Side-chain changes in an antibody Fv against proteasome assembly chaperone 4

The target is human proteasome assembly chaperone 4.

Target sequence: MEGLVVAAGGDVSLHNFSARLWEQLVHFHVMRLTDSLFLWVGATPHLRNLAVAMCSRYDSIPVSTSLLGDTSDTTSTGLAQRLARKTNKQVFVSYNLQNTDSNFALLVENRIKEEMEAFPEKF

Starting Fv: VH: QVQLQESGAGLVKPSETLSLTCGVAGGSISSYSWSWIRQPPGKGLEWIGEISPRRKTHYNPSLKSRVTISVDTSKSQFSLKLSSVTAADTAVYYCARTSPSYSSGGALDYWGQGTLVTVSS VL: DIQMTQSPSILSASVGDRVTITCRASQSISNLLAWYQQKPGKAPTLVIYDASRLASGVPSRFSGTESGTEFTLTISSLQPDDFATYYCQQIYSIPWTFGQGTKLEIK

The predicted pose of the binder on its target:
């Protein structure tokens, strides 16, 4: 028998990791789909502040839309926009941390970018 | 390029307070978390605690009632105070930087050289 | 507290050998595991973080893997500089506990 075979391959890919950012334990869940990514970031299992972004052929800045949460909270839309530009994919982001500090949000984004560099096949 | 150096008294009497300072050179002290770790002679490593950039502290519960960690940004130093010491607190004490928060979130990527503190009358 | 159990406690090996050191966590710790190398009279130095990622300046003969709660450090071809004591550390839950250490000795 060949080695352990996981039914995942090129269909749907799941990538999960965690990081301690300052004093906060943060969990990351990535689902890679054909030309799309879903990224859940959080400490507790909620689905809030959900947004999607994708590149527009008419604008260098990706188009984004808030799907869930307070539209005045731009954390998910901003992150989705920047990740869509970086990956040239449609990107869904759900940001589920109560910390609204913009410096903390930058730590979260940088950790995601580092993971993309280390495991590009997972994104 | 970050360099850490522990300093403080190497001999402390029982029931008194152990006090150490870690000087930080070659980097910003306010942007990182900072930890203290100890190692009794010939034994393993024990994490004592840390202080975050937001100045929140986390301590080993076994030491929590006796430990204070603080930062002095003007002197580029952070410190450890361990009260009511006994012979069991004799160890080499290390200060260390937590790796950048966007990477490993807690691994200790730069360490000081260590300083032996002996608790003896 | 999460206990980190290393095995073996002492490992004797020769230059050129492939060696593996194991660290088992008493519960799930995700990928939040680091490996440190410590030479006598010196501070520990970071080897592996996030279970599998090489720290800056660490030779590629070092690697880390995880499977459930079991973590391994492997040195593919042992060099003289690699004889040291190795510690794992979990950074999932306070207190951030270390394993008891594995002393890697020259045979």
């Amino acid at each position: 028998m060949e080695g352990l075979v996981v039914a995942a391959g090129g269909d749907v890919s799941l990538h999960n990791f965690s990081a301690r950012l300052w004093e906060q334990l943060v969990h990351f869940h990535v689902m890679r789909l054909t030309d799309s990514l879903f990224l859940w970031v959080g400490a507790t299992p909620h689905l809030r502040n959900l947004a999607v972004a994708m590149c527009s052929r008419y604008d260098s800045i990706p188009v984004s839309t808030s799907l869930l949460g307070d539209t005045s909270d731009t954390t998910s839309t901003g992150l989705a926009q920047r990740l869509a530009r970086k990956t040239n994919k449609q990107v869904f982001v759900s940001y589920n941390l109560q910390n609204t500090d913009s410096n903390f949000a930058l730590l979260v984004e940088n950790r995601i970018k580092e993971e993309m560099e280390a495991f590009p096949e997972k994104f | 390029q970050v360099q850490l150096q522990e300093s403080g008294a190497g001999l402390v009497k029982p029931s008194e307070t152990l006090s150490l300072t870690c000087g930080v050179a070659g980097g910003s002290i306010s942007s990182y978390s900072w930890s203290w770790i100890r190692q009794p002679p010939g034994k393993g490593l024990e994490w004592i605690g840390e202080i975050s950039p937001r100045r929140k502290t986390h301590y080993n519960p076994s030491l929590k009632s006796r430990v204070t960690i603080s930062v002095d940004t003007s002197k580029s130093q952070f410190s450890l105070k361990l009260s009511s010491v006994t012979a069991a607190d004799t160890a080499v004490y290390y200060c260390a930087r937590t790796s950048p928060s966007y990477s490993s979130g807690g691994a200790l990527d730069y360490w000081g050289q260590g300083t032996l503190v002996t608790v003896s009358s | 507290d999460i206990q980190m159990t290393q095995s073996p406690s002492i490992l004797s090996a020769s230059v050129g050998d492939r060696v593996t050191i194991t660290c088992r966590a008493s519960q799930s710790i995700s990928n939040l595991l680091a490996w440190y190398q410590q030479k006598p009279g010196k501070a520990p130095t970071l080897v592996i973080y996030d279970a599998s990622r090489l720290a800056s300046g660490v030779p590629s003969r070092f690697s880390g893997t995880e499977s459930g709660t079991e973590f391994t450090l492997t040195i593919s071809s042992l060099q003289p500089d690699d004889f040291a004591t190795y510690y794992c550390q979990q950074i999932y839950s306070i207190p951030w506990t270390f394993g008891q250490g594995t002393k890697l000795e020259i045979k």

Nothing here is measured: the structures and all effects on binding are a model's predictions.

1. The first mutant combines H:S33M and H:P53S (H: and L: mark the heavy and light chains, each numbered sequentially; target residues have no prefix). H:Pro53 rests against Trp22, which H:Ser33 only grazes. Predicted binding is about the same, so the starting design remains the incumbent. The pose shifts, leaving both new residues brushing Glu23. H:Arg54 loses its salt bridge to Glu23, perhaps offset by new contacts with Arg20 and Leu107.

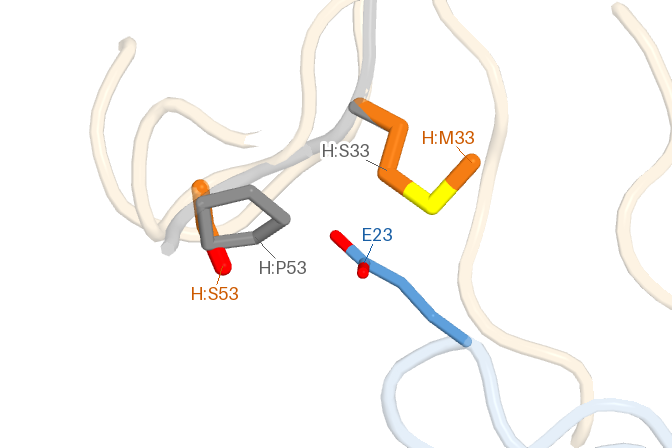
H:P53S and H:S33M near Glu23, with the old binder laid onto the new pose; old side chains are gray, new ones orange and target residues blue. In every panel, a dashed line is a polar contact in that particular model; a bond that most other predictions lack is treated as absent in the text.

2. H:P53Y and H:R54Q come with L:S30N. Both original heavy-chain residues lie against Trp22, H:Arg54 also pairs with Glu23, and L:Ser30 hydrogen-bonds to Ser18. The mutant is predicted to bind more weakly. H:Tyr53 still meets Trp22 and L:Asn30 bonds to Ser18 and His27, but neutral H:Gln54 cannot form the salt bridge. H:Lys56 and H:His58 also release Glu23, so a looser hold on that carboxylate may be responsible.

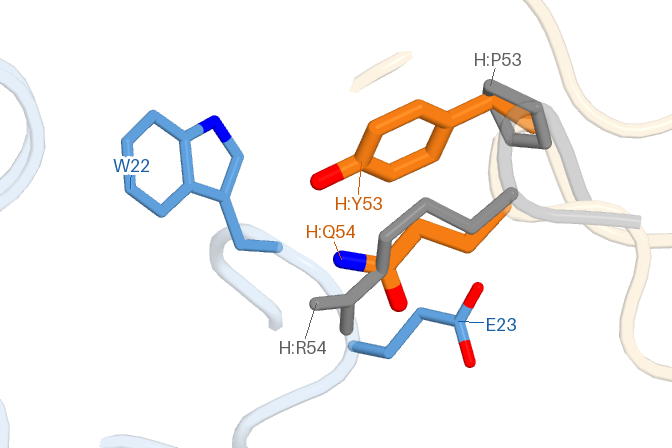
H:R54Q and H:P53Y beside Trp22 and Glu23, with the old binder overlaid on the new pose.

3. H:Y102R replaces a ring lying against Glu114, L:I91S a side chain that skims Arg20, and L:I94Y one without lasting contact. Together they are expected to help, and this mutant becomes the incumbent. H:Arg102 stays against Glu114, the L:Ser91 backbone hydrogen-bonds to Arg20, and L:Tyr94 lightly touches Arg20, Trp22 and Glu23. The new bond and a positive charge beside an acidic helix are both plausible contributors, but neither is isolated.

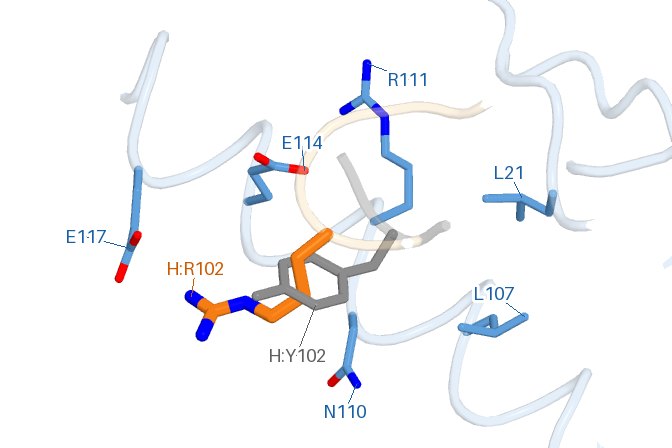
H:Y102R among Leu21, Leu107, Asn110, Arg111, Glu114 and Glu117.

4. L:Y92I and L:W96Q remove two aromatics. L:Tyr92 covers Leu25 and His27 and bonds through its backbone to Arg20, against which L:Trp96 rests. The pair is predicted to be harmless but is not kept. L:Ile92 retains the backbone bond and Leu25, while L:Gln96 scarcely reaches Arg20. L:Tyr94 now engages Arg20 and the Glu23 backbone, which may compensate.

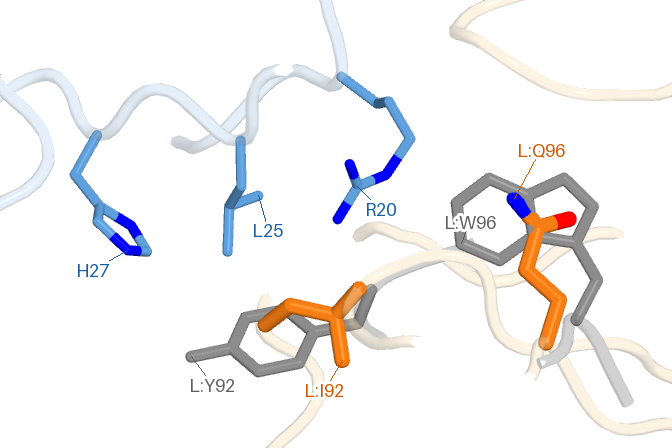
L:Y92I and L:W96Q with Arg20, Leu25 and His27.

5. L:N31Y, L:S91L and L:Y94K alter, respectively, a hydrogen-bond partner of the Ser18 backbone, a residue whose backbone bonds to Arg20, and a ring at the edge of Arg20, Trp22 and Glu23. Predicted binding is far weaker. The model cannot place the Fv reliably, so contacts offer no explanation. Crowding by larger side chains, or lysine repelling Arg20, is conceivable.

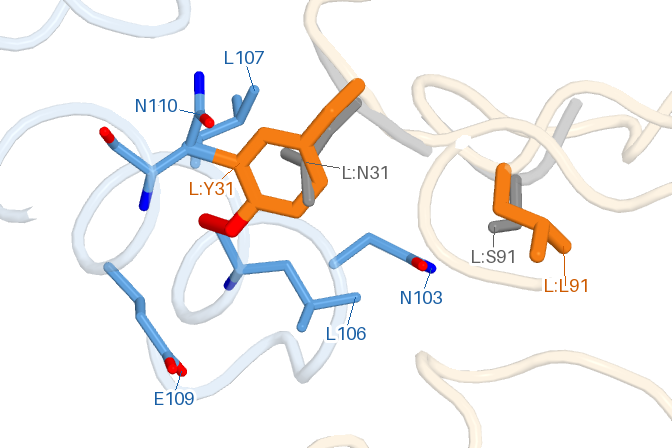
L:N31Y and L:S91L with Asn103, Leu106, Leu107, Glu109 and Asn110, the old binder overlaid on the new pose.

6. H:S103R and L:R53N change two residues that graze the helix around Glu114, and L:W96Y changes the indole against Arg20. Predicted binding hardly moves, and the incumbent stays. L:Tyr96 hydrogen-bonds to Arg20 and L:Tyr94 settles against it, while the other new residues find no stable partner. Loss of the salt bridge between L:Asp50 and Arg111 may cancel any gain.

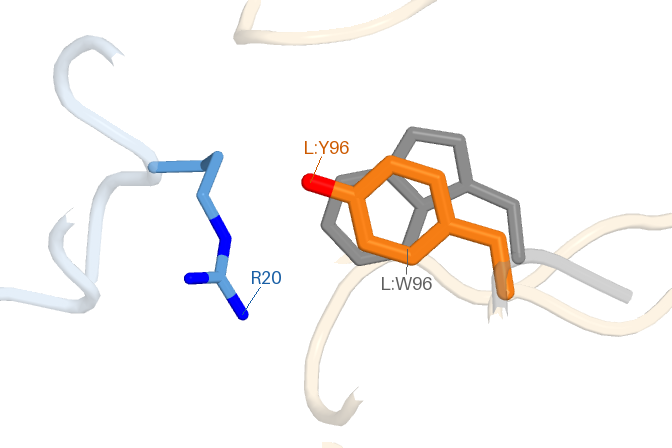
L:W96Y beside Arg20.

7. H:P100Y puts a ring where proline makes no persistent contact. The change is predicted to be neutral and is not carried forward. Yet H:Tyr100 lies against Arg20, Leu21, Trp22 and Leu107 and hydrogen-bonds to the Trp22 backbone. These contacts do not explain the result; possibly they are paid for by losing proline's rigidity.

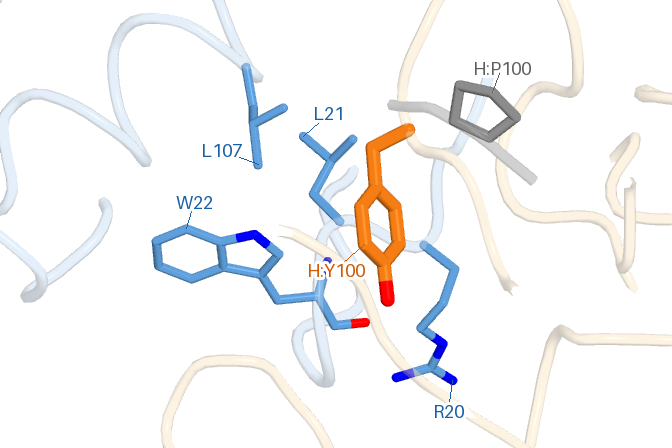
H:P100Y among Arg20, Leu21, Trp22 and Leu107.

8. H:R102N and L:R53V remove two arginines, the first resting on Glu114, the second just reaching Glu114 and Ala118. The pair is predicted to be probably harmful. H:Asn102 keeps the contact and adds a backbone hydrogen bond, H:Ser103 bonds to Arg111 and Glu114, and L:Val53 falls out of touch. The extra bonds may not repay the loss of positive charge near the helix's glutamates.

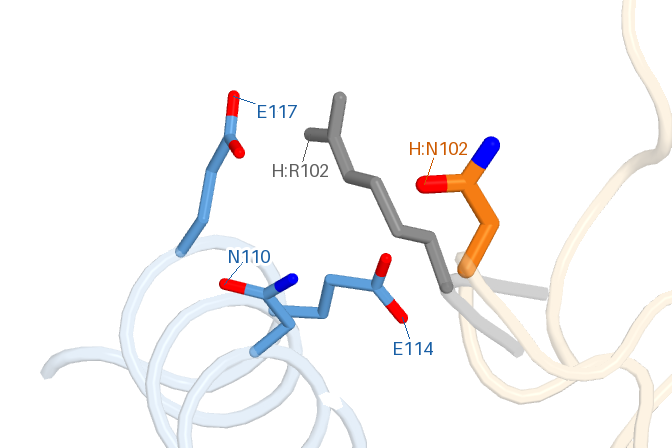
H:R102N with Asn110, Glu114 and Glu117.

9. H:R54Y replaces the arginine that lies on Trp22 and pairs with Glu23, and L:R53H the one skimming Glu114 and Ala118. This mutant is predicted to bind much more weakly. L:His53 meets Glu114, Glu115 and Phe119, and H:Tyr54 keeps Trp22. However, H:Pro53 leaves Trp22, and Glu23 loses its salt bridge, H:Lys56 and H:His58, ending up near the like-charged H:Glu50. As in mutant 2, poor accommodation of Glu23 is a likely cause.

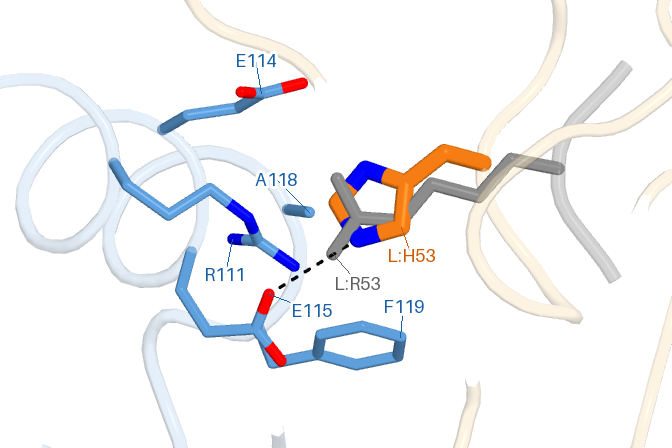
L:R53H with Arg111, Glu114, Glu115, Ala118 and Phe119.

10. H:G105Q, L:Y94W and L:W96Q all border Arg20, which the glycine and tyrosine brush and the tryptophan leans on. They are expected neither to help nor to hurt, and none is kept. In a shifted pose, H:Gln105 hydrogen-bonds to Arg20, L:Trp94 contacts Arg20 and Glu23, and L:Gln96 disengages. New CDR-H3 bonds to the target backbone may balance lost CDR-H2 contacts, including the Glu23 salt bridge.

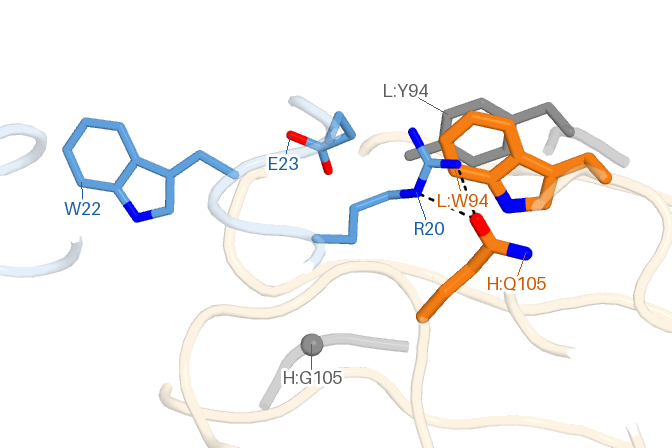
L:Y94W and H:G105Q around Arg20, Trp22 and Glu23.

11. H:P53N, L:S30N and L:R53E change the proline on Trp22, the serine bonded to Ser18 and the arginine near Glu114 and Ala118. The combination is expected to hurt greatly. No trustworthy pose emerges, so the cause is uncertain, although a glutamate facing the acidic helix could be repelled.

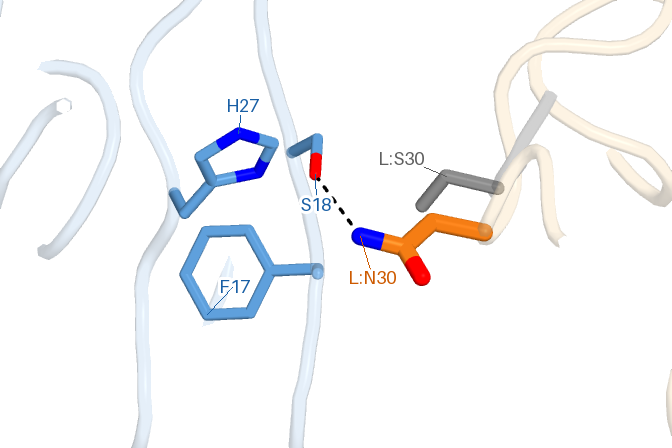
L:S30N near Phe17, Ser18 and His27.

12. L:Y92E alone replaces the tyrosine whose ring covers Leu25 and His27 and whose backbone bonds to Arg20. It is predicted to be very harmful, and the Fv's placement becomes uncertain. Since isoleucine is tolerated in mutant 4, the site appears to need a hydrophobic surface against Leu25, where a carboxylate would be costly to bury.

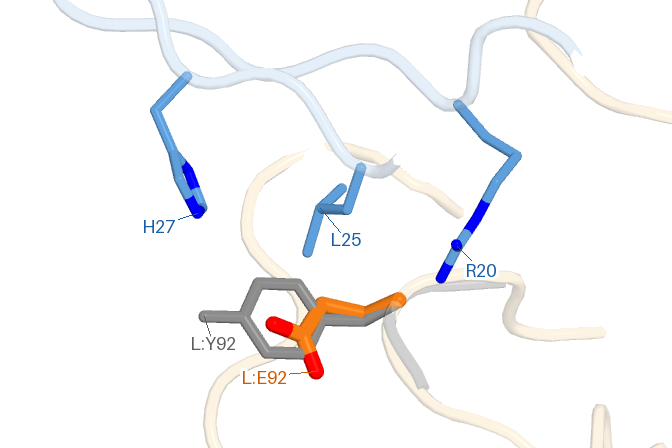
L:Y92E with Arg20, Leu25 and His27.

13. H:S104A accompanies L:W96Y. The serine makes glancing contact with Arg20, Arg111 and Glu114, and the tryptophan rests on Arg20. Predicted binding is stronger, and both changes enter the incumbent. H:Ala104 has no regular partner, while L:Tyr96 hydrogen-bonds to Arg20 and L:Tyr94 closes against it. The smaller ring may make room for L:Tyr94, but mutant 6 includes it without net gain, so the credit belongs to the pair.

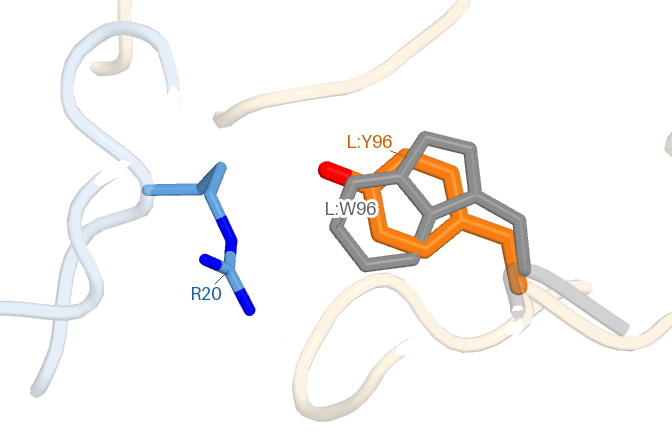
L:W96Y next to Arg20.

14. L:Y94F removes the hydroxyl from a ring now lying against Arg20. The change is predicted to be harmless, with no gain, so tyrosine stays. L:Phe94 makes the same contact, suggesting that the ring matters more than its hydroxyl. L:Tyr96 loses its bond to Arg20, while H:Arg102 gains salt bridges to Glu114 and Glu117.

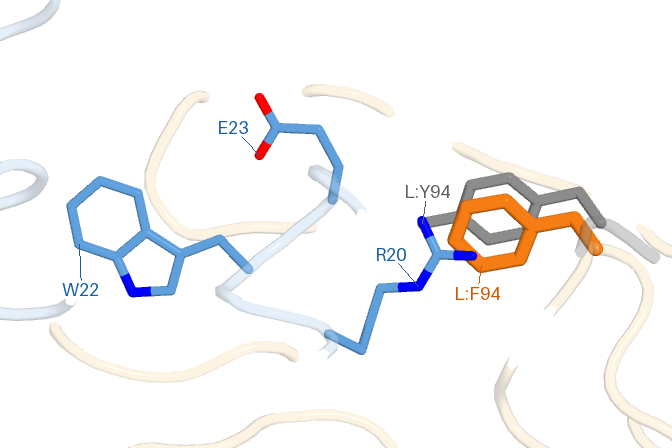
L:Y94F with Arg20, Trp22 and Glu23.

15. H:T98Y enlarges a residue that has no sustained contact with the target. The mutant is predicted to bind slightly more tightly and becomes the incumbent. H:Tyr98 lies against Arg20, while the L:Tyr96 hydrogen bond disappears. Aromatic rings suit arginine's flat, charged end, and this exchange of contacts may explain the small gain.

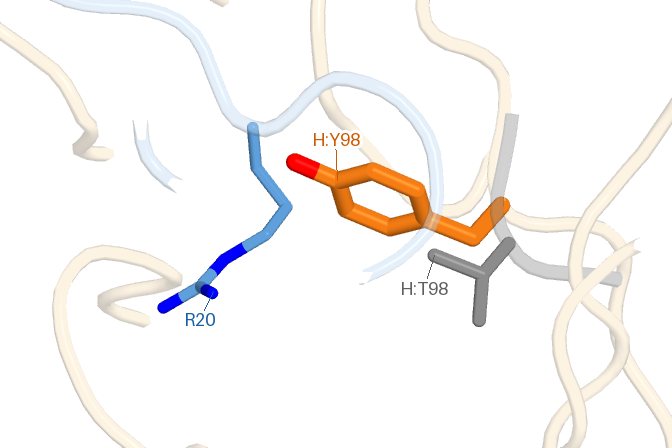
H:T98Y beside Arg20.

Mutant 15 is the best design overall, with predicted binding far stronger than the starting design's. It carries H:T98Y, H:Y102R, H:S104A, L:I91S, L:I94Y and L:W96Y.

Final Fv: VH: QVQLQESGAGLVKPSETLSLTCGVAGGSISSYSWSWIRQPPGKGLEWIGEISPRRKTHYNPSLKSRVTISVDTSKSQFSLKLSSVTAADTAVYYCARYSPSRSAGGALDYWGQGTLVTVSS VL: DIQMTQSPSILSASVGDRVTITCRASQSISNLLAWYQQKPGKAPTLVIYDASRLASGVPSRFSGTESGTEFTLTISSLQPDDFATYYCQQSYSYPYTFGQGTKLEIK

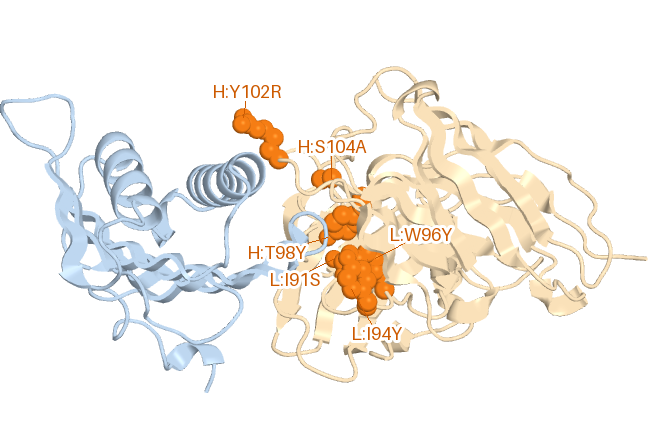
The final complex, with the target pale blue, the Fv pale orange and side chains that differ from the start as orange spheres.

The predictions favor a binder that surrounds Arg20, with rings at H:98 and L:94 and backbone hydrogen bonds from L:Ser91 and L:Tyr92. Position L:92 suits an aromatic or aliphatic side chain over Leu25. Tyrosine at L:96 is favored together with alanine at H:104, although its hydrogen bond appears dispensable.

At Trp22 and Glu23, the favored arrangement keeps H:Pro53 and H:Arg54, supported by H:Ser52, H:Lys56 and H:His58; the salt bridge is lost without penalty only when the pose shifts and other contacts form. Small polar L:Ser30 and L:Asn31 hold Ser18. Along the helix, L:Asp50 pairs with Arg111, and arginines at H:102 and L:53 seem to suit the glutamates.

The clearest thing to avoid is a carboxylate at L:92. On the evidence of combined changes only, the predictions also disfavor replacing H:Arg54, placing an acid at L:53, and joining bulky residues at L:31 and L:91 with lysine at L:94.